Designing an antibody Fv against ScpB

The target is the SMC-Scp complex subunit ScpB from Actinomycetota, possibly one domain of it: MKTESAVLTFLLSIHPVQVTVAEVARELVGEDASFLERDATDRAAKSLSGFGLIHLHRNLLSPTRAALRAKELFDL

The starting heavy chain (HC) and light chain (LC), each numbered sequentially, are: VH: QVQLQESGGGLVQPRGSLKLSCAASGFTFSNYQMNWVRQAPGKGLEWVARISILVRSYATYYADSVRDRFTISRDDSQSMLYLQMNNLKTEDTGIYYCVRSIFTLQFEYWGQGTTLTVSS VL: DIQLTQSPSSLAVSAGEKVTMNCKSSQNLLYEASGRNLLAWYRQKPGQSPKLLIYWASTRASGVPDRFTGSGSGTDFTLTISSVQAEDLAVYYCKQYNKGYTFGGGTKLEIK

Modelled complex:
């Protein structure tokens, strides 16, 4: 839940710029991150994609239109 | 709407101690890495310290110039950032900014700063 | 530590002129896993806190006018202002974020 929130917050803040899963992992956890921290980031991205909040395409991540609309409606 | 308000600056003698605070509002504090950046009078910017978020186990990072003297900490339940400064030196004098970043990249929002003067 | 050297330390130009300033890093800032250069540019107007202009060496932050262009790779980076305006009076800092954070010493831009 908290990792998902952090991933989504990052993607919303840089939109419309797209980033790779590796870039998100570095930004959340740094280059010296443990396996568990990187794995948690990857799982969070997959979960957000499964809930329709982000798109994952050719390892690029971007918010869905639903996520962008929610940002506008709830001042996220 | 995003607000960062630093406090706790003042005049301190060398080798003294001081704790800075930053009250955050208008955003989900726990999602953002937080930083202290300082600027000596009439000089450039110097990053001081960073504290990460829970997913990174609140990892802390320090500039070499302050390592072992300064401690950055946060309280996500109160949306507070802190900088404990010990063994202060005259070169620590400057304006200290509380800075929100998304991760390591963007110093997006900066407070107005609080002034530390270290002088005998 | 990664050192950043900015040049020139100051310059003055007339409004409408093109300005180029440089940032040189003691170490390569290319992050191989993403292909991105971990270099940012900030503007600090007199009496104000710094504001982000450019990240990943060449990506403009939201709301930054197109007259600001970042370029370069590896150890050599450039900020260009294509047609300087009066509000561009400021000190400009580069910052690396490949290993910790380091700011350059700044380039002061004055408008004649």
């Amino acid at each position: 839940m908290k990792t998902e929130s952090a991933v989504l917050t990052f993607l919303l803040s840089i939109h419309p710029v797209q980033v790779t899963v590796a870039e998100v992992a570095r930004e959340l956890v740094g280059e010296d991150a443990s396996f568990l921290e990187r794995d948690a980031t990857d799982r969070a991205a997959k979960s957000l994609s499964g809930f329709g909040l982000i798109h994952l395409h050719r390892n690029l991540l971007s918010p869905t239109r639903a996520a962008l609309r929610a940002k506008e409606l709830f001042d996220l | 709407q995003v607000q960062l308000q630093e406090s706790g600056g003042g005049l301190v003698q060398p080798r003294g101690s001081l704790k800075l605070s930053c009250a955050a509002s208008g955003f989900t504090f726990s999602n953002y890495q937080m930083n202290w950046v300082r600027q000596a009078p009439g000089k450039g910017l110097e990053w001081v310290a960073r504290i990460s978020i829970l997913v990174r186990s609140y990892a802390t990072y320090y500039a070499d110039s302050v390592r072992d003297r300064f401690t950055i900490s946060r309280d996500d339940s109160q949306s507070m950032l802190y900088l404990q400064m010990n063994n202060l030196k005259t070169e620590d004098t400057g304006i200290y900014y509380c800075v929100r970043s998304i991760f390591t990249l963007q110093f997006e929002y900066w407070g107005q700063g609080t002034t530390l003067t270290v002088s005998s | 530590d990664i050192q950043l050297t900015q040049s020139p330390s100051s310059l003055a130009v007339s409004a409408g002129e093109k300005v180029t300033m440089n940032c040189k890093s003691s170490q390569n800032l290319l992050y191989e896993a993403s292909g991105r250069n971990l270099l940012a540019w900030y503007r600090q107007k007199p009496g104000q806190s710094p504001k982000l202009l450019i990240y990943w060496a060449s990506t403009r932050a939201s709301g930054v006018p197109d007259r600001f262009t970042g370029s370069g790779s590896g150890t050599d980076f450039t900020l260009t202002i294509s047609s300087v305006q009066a509000e561009d009076l400021a000190v400009y800092y580069c910052k690396q974020y490949n290993k910790g954070y380091t700011f350059g010493g700044g380039t002061k831009l004055e408008i004649k």

Every structure and effect described here comes from computational prediction, not from measurement.

Q: What does HC R56->N / LC T59->N do to predicted affinity for the target?

A: It leaves it about unchanged. In CDR-H2, asparagine keeps the arginine's packing and hydrogen bond at target V29 but gives up salt bridges to target D32 and E37. LC position 59, in CDR-L2, makes no steady contact either way. The starting design remains the baseline.

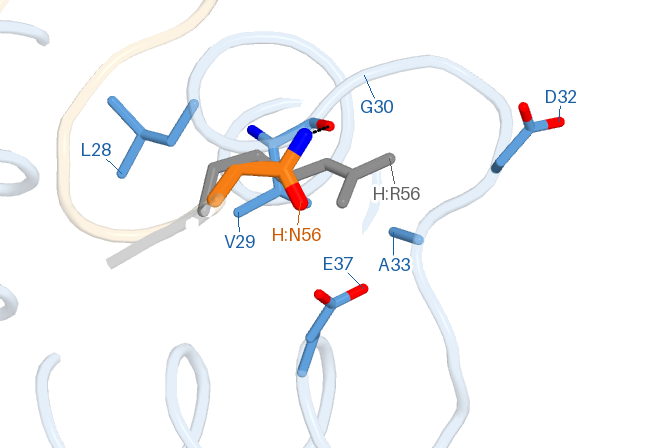
HC R56->N near target V29, D32 and E37, with the old side chain gray, the new one orange and target residues blue. Only one of the repeated predictions is pictured each time, with dashes for its possible hydrogen bonds; some don't hold up in repeat predictions, and the text doesn't count them.

Q: How does LC Y101->D affect recognition of the target?

A: Predicted recognition looks essentially the same. Neither residue at this CDR-L3 position has a lasting contact with the target, which probably explains why so different a side chain is tolerated. The baseline stays.

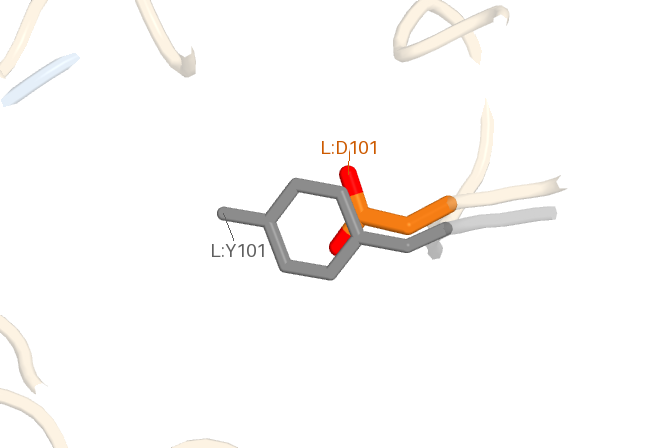
LC Y101->D, with no target residue close enough to draw.

Q: Does the HC T104->V variant outperform the baseline at binding?

A: Yes, it is predicted to, and it becomes the baseline. The CDR-H3 threonine hydrogen-bonds to target E27, whereas valine packs against target V19 and E23. Its neighbor HC F103 gains packing on target R26 and a backbone hydrogen bond to E27, while CDR-H1 and CDR-H2 lose some contacts near the target's N-terminus. Swapping a hydroxyl for a methyl seems to seat the loop better.

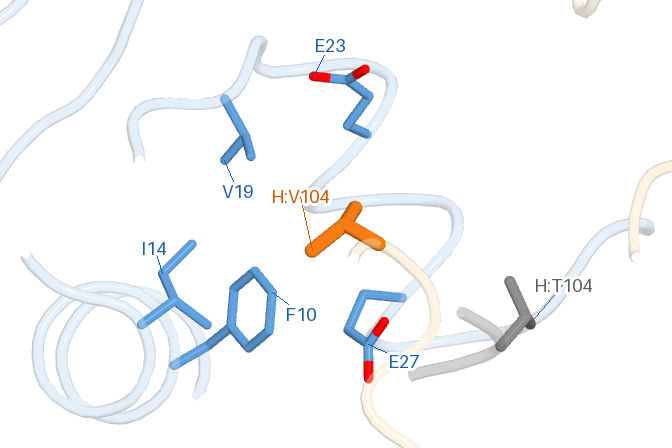
HC T104->V near target V19, E23 and E27, with the old binder laid onto the new pose.

Q: How does HC F103->P alter the interaction with the target?

A: The modelled interaction is largely unaltered. Proline has no backbone NH to donate, and the hydrogen bond to target E27 goes, as does packing on R26. It still rests against E27 and also touches target F10, which may compensate. The baseline keeps phenylalanine.

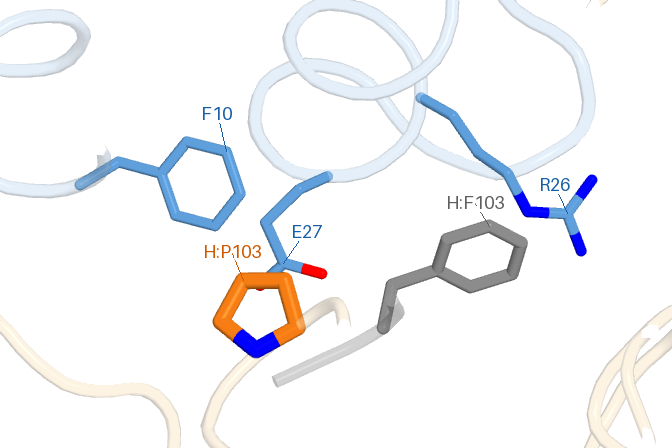
HC F103->P beside target F10, R26 and E27.

Q: How does HC T28->Y / HC R56->L change binding?

A: It erodes predicted binding. The new CDR-H1 tyrosine reaches target L76, but leucine only grazes target L28, losing the arginine's hydrogen bond to V29 and salt bridge to E37. The pose shifts, and CDR-H3 trades contacts with target V19 and R26 for others with F10, S13 and L28. Neither mutation can be blamed alone, and both are dropped.

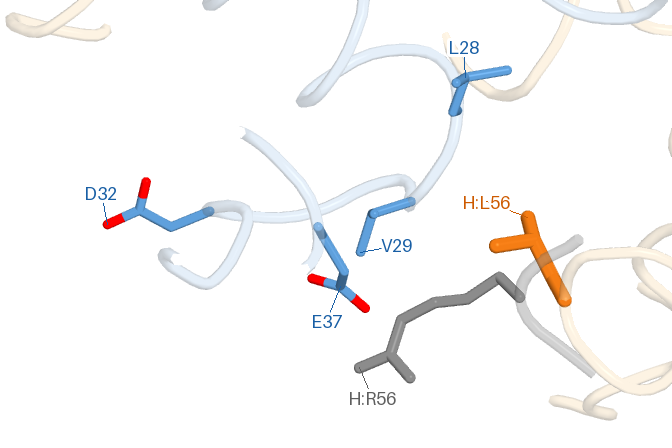
HC R56->L near target L28, V29, D32 and E37.

Q: What does HC S52->N do to affinity?

A: Predicted affinity hardly moves. The CDR-H2 serine only brushes target L28, and asparagine makes no steady contact, so there seems little to lose. The baseline stands.

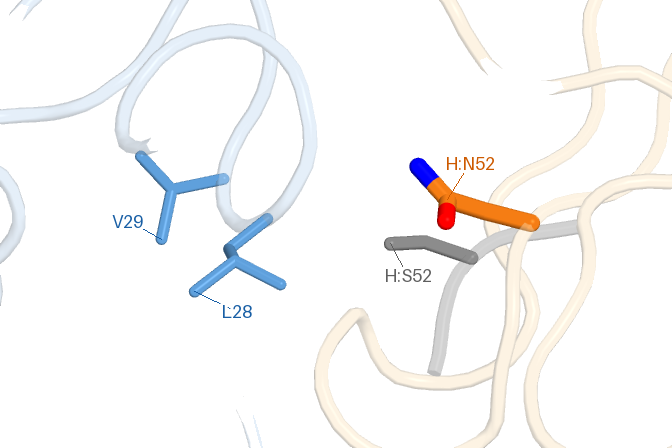
HC S52->N near target L28 and V29.

Q: What effect does LC W56->Y have on recognition?

A: Recognition suffers in the prediction. The CDR-L2 tryptophan lies against target V17 and V19, and tyrosine exchanges that packing for a hydrogen bond to target E23. The broader ring probably covers these two valines in a way that one polar bond cannot replace. Tryptophan stays.

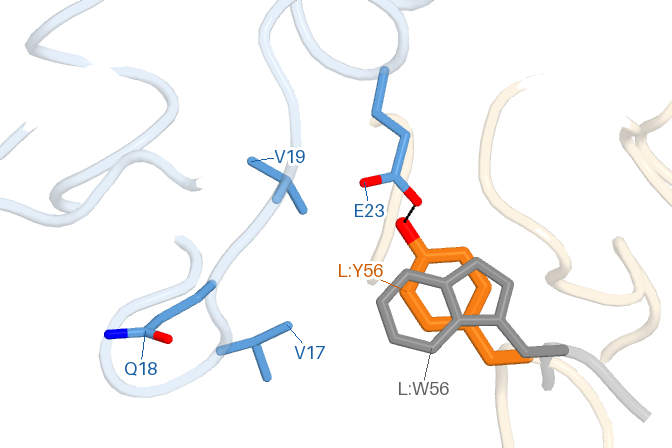
LC W56->Y beside target V17, V19 and E23.

Q: Does LC R36->P bind better than the baseline?

A: No, it is predicted to do far worse. The CDR-L1 arginine packs against target E23 and forms a salt bridge with it, while the proline variant has no reliable pose. Lost charge pairing and a constrained loop backbone are both plausible causes. Arginine is kept.

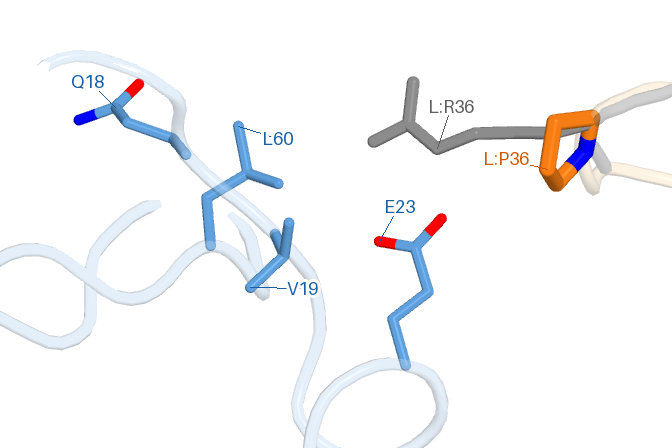
LC R36->P near target Q18, V19 and E23, with the variant laid onto the earlier design's pose.

Q: How does HC R56->N on its own alter the interaction?

A: The computed interaction is enhanced, and this is the new baseline. Asparagine retains the packing and the hydrogen bond to target V29's backbone without the salt bridge to E37, and HC V55 now packs on target L28. A shorter polar side chain may let CDR-H2 settle closer. The first step, which made little difference, also changed LC T59 and lacked HC V104, so context seems to matter.

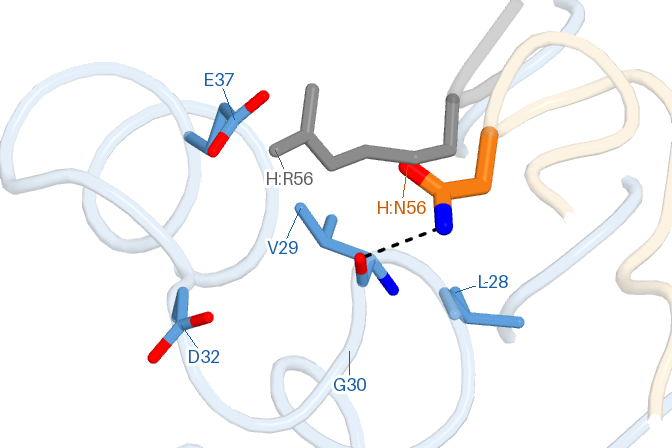
HC R56->N near target L28, V29 and E37.

Q: How does HC F103->D change binding?

A: It sharply erodes predicted binding. Aspartate keeps the backbone hydrogen bond to target E27 and forms a salt bridge with R26, but it loses the ring's packing on R26 and E31 and puts negative charge next to E27. Since uncharged proline was tolerated, repulsion is a likely contributor. The mutation is discarded.

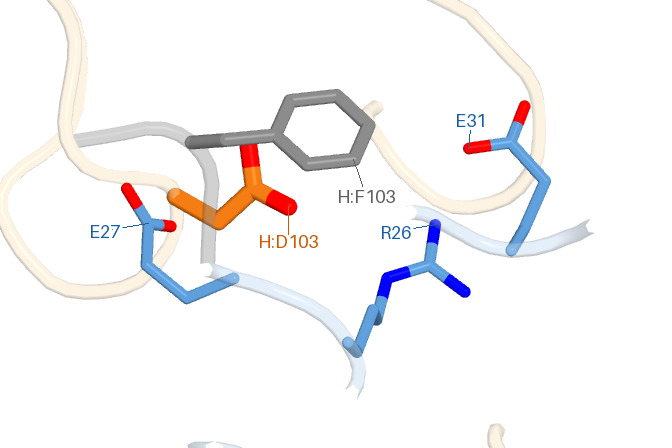
HC F103->D among target R26, E27 and E31.

Q: What does LC Y97->Q do to affinity?

A: It lowers predicted affinity. Both residues at this CDR-L3 position hydrogen-bond to target R26 through their backbone, but with glutamine, LC G100 loses its backbone bond to target E31. The tyrosine ring may therefore help by supporting the loop's shape, and it stays.

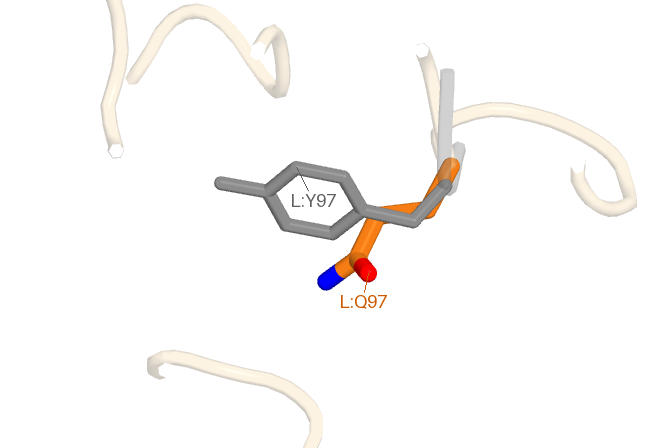
LC Y97->Q, with no target residue near enough to show.

Q: How does the reversion HC V104->T affect recognition?

A: Predicted recognition suffers greatly. Threonine keeps the backbone bond and packing at target E27, but both it and HC F103 lose packing on R26. HC I102 leaves target I14 and HC V55 leaves L28, while CDR-H1 regains contacts with target S5 and T9. This partly undoes the earlier rearrangement and suggests that a nonpolar side chain here positions the wider interface. Valine stays.

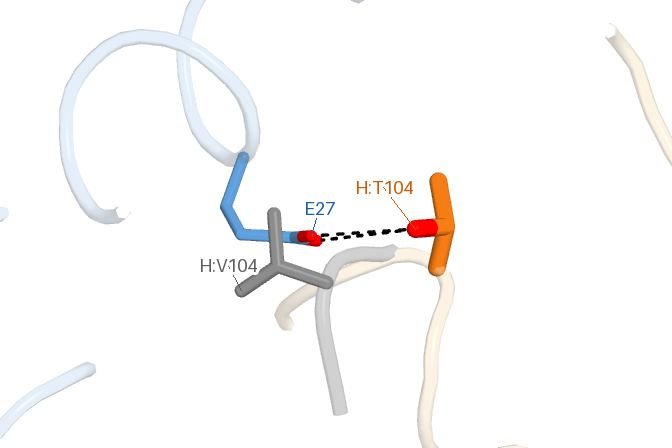
HC V104->T beside target E27, with the old binder laid onto the new pose.

Q: Does the LC N98->Y variant outperform the baseline?

A: Yes, it does in the prediction, and it is carried forward. This CDR-L3 position keeps its backbone hydrogen bond to target R26. Salt bridges appear elsewhere, from HC R50 to target E31 and from LC K99 to target D32. The ring makes no new contact itself, so its benefit may be indirect.

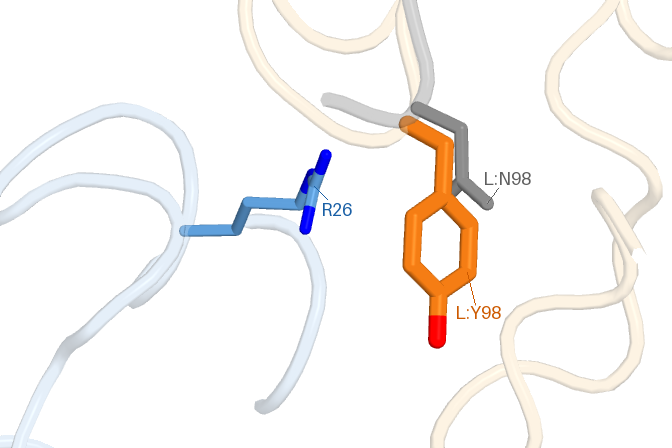
LC N98->Y beside target R26.

Q: How does HC N56->W / LC R36->T alter the interaction?

A: The modelled interaction is greatly diminished, and no dependable pose emerges. Bulky tryptophan replaces an asparagine that fits against target L28 and V29, while threonine removes the charge that pairs with target E23. Either could be responsible, although both variants lacking LC R36 lose their pose. Neither mutation is kept.

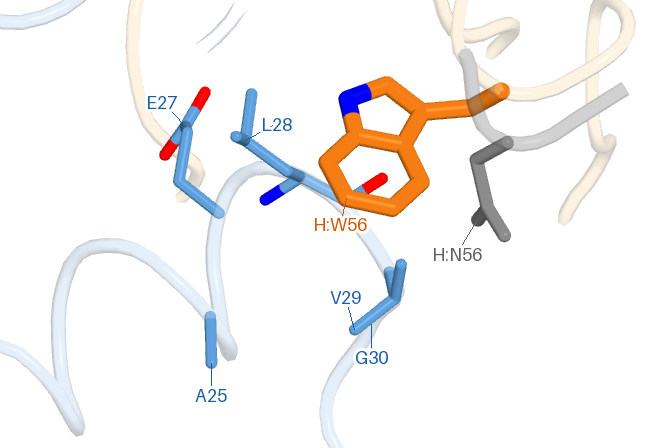
HC N56->W near target L28 and V29, with the variant laid onto the earlier design's pose.

Q: How does HC L105->I / HC Q106->G change binding?

A: It boosts predicted binding, and the pair joins the baseline. In CDR-H3, isoleucine keeps the leucine's contact with target I14 but not V17, and position 106 has no steady contact before or after. HC F103 gains packing on target E27 and G30, and HC Y32 on S13, although the two recent salt bridges and HC F107's contact with V17 go. Branching and glycine's flexibility may reshape the loop, but their effects cannot be separated.

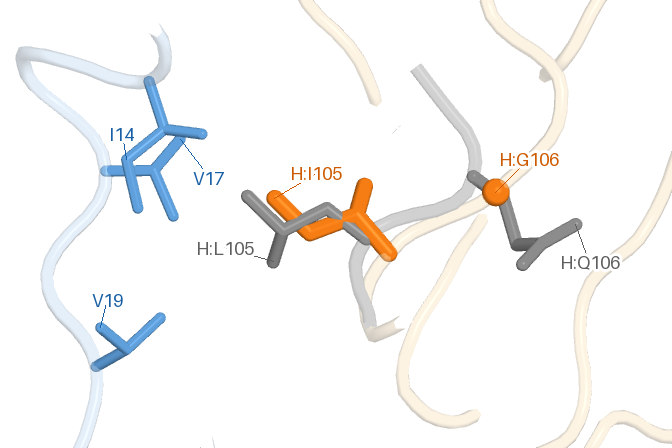
HC L105->I / HC Q106->G near target I14, V17 and V19.

Q: What does HC Y32->R do to affinity?

A: It leaves predicted affinity much as it is. The CDR-H1 tyrosine packs on target S13, whereas arginine hydrogen-bonds to its side chain and backbone. Packing on target T9, I14 and E27 is lost elsewhere, perhaps offsetting those bonds. The baseline is unchanged.

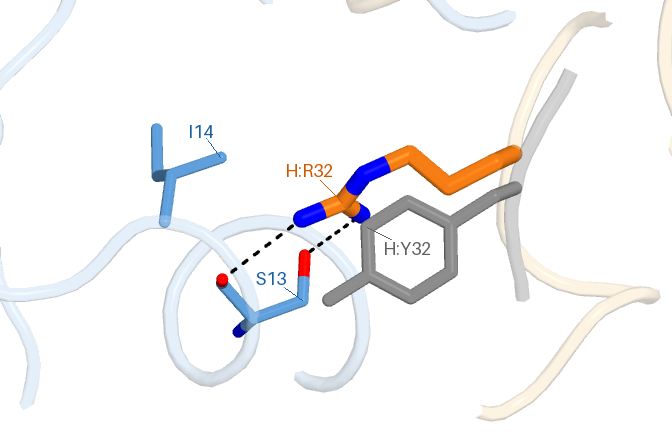
HC Y32->R beside target S13 and I14.

Q: What effect does HC F103->P have on recognition with the current baseline?

A: Predicted recognition suffers. Phenylalanine now spans target R26, E27, G30 and E31 and makes a backbone hydrogen bond to E27, while proline keeps only packing on E27. HC Q33 also loses a hydrogen bond to E27, though LC S34 gains one to target E23. The ring has more contacts than when this mutation was first tried, so removing it probably costs more. Phenylalanine stays.

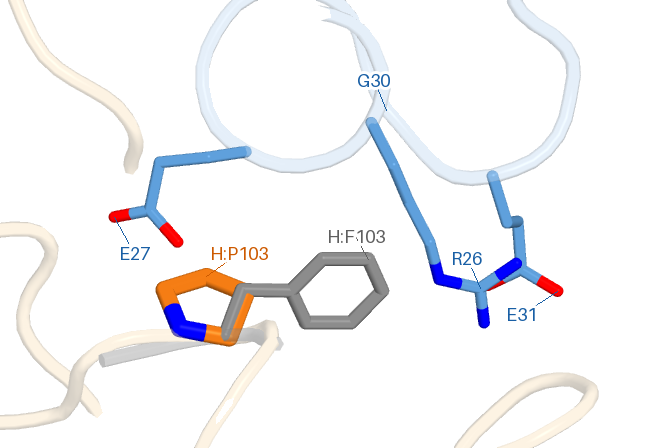
HC F103->P near target R26, E27, G30 and E31.

Q: Does the LC A33->S variant outperform the baseline?

A: No, they are predicted to perform alike. The CDR-L1 alanine only skims target A22 and R38, and serine adds just a faint touch on T20. Its hydroxyl finds no steady partner, and the baseline stands.

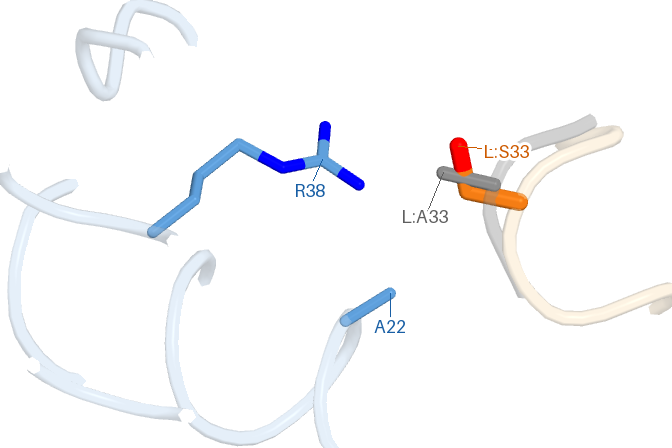
LC A33->S near target A22 and R38.

The best design carries HC R56->N / HC T104->V / HC L105->I / HC Q106->G / LC N98->Y and is predicted to bind far better than the start, with a confidently modelled interface: VH: QVQLQESGGGLVQPRGSLKLSCAASGFTFSNYQMNWVRQAPGKGLEWVARISILVNSYATYYADSVRDRFTISRDDSQSMLYLQMNNLKTEDTGIYYCVRSIFVIGFEYWGQGTTLTVSS VL: DIQLTQSPSSLAVSAGEKVTMNCKSSQNLLYEASGRNLLAWYRQKPGQSPKLLIYWASTRASGVPDRFTGSGSGTDFTLTISSVQAEDLAVYYCKQYYKGYTFGGGTKLEIK

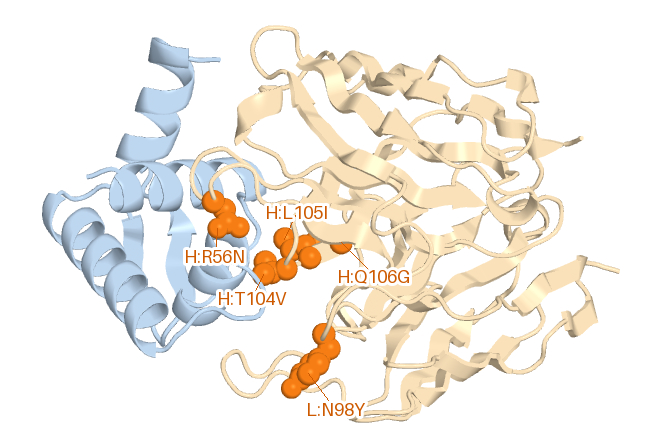
The final complex, with the target pale blue, the binder pale orange and side chains that differ from the start as orange spheres.

Q: What does this target want from a binder?

A: The predictions favor nonpolar CDR-H3 side chains against the target's helices: a ring at HC 103 across target R26 to E31, valine at HC 104 against E23, R26 and E27, and isoleucines at HC 102 and 105 by I14. The last was tested only together with glycine at HC 106. Backbone hydrogen bonds from CDR-H3 to target E27, and from CDR-L3 to R26 and E31, accompany this packing, with tyrosine preferred at LC 97 and 98.

Around that center, they favor arginine at LC 36 for target E23, tryptophan at LC 56 over target V17 and V19, and compact, polar asparagine at HC 56 for the backbone of target V29. They argue against negative charge or proline at HC 103, threonine at HC 104, a smaller ring at LC 56 and losing the arginine at LC 36. Hydrophobic residues at HC 56 also look unpromising, though they appear only in paired mutations. An added salt bridge or hydrogen bond is no guarantee of better predicted binding when it costs packing.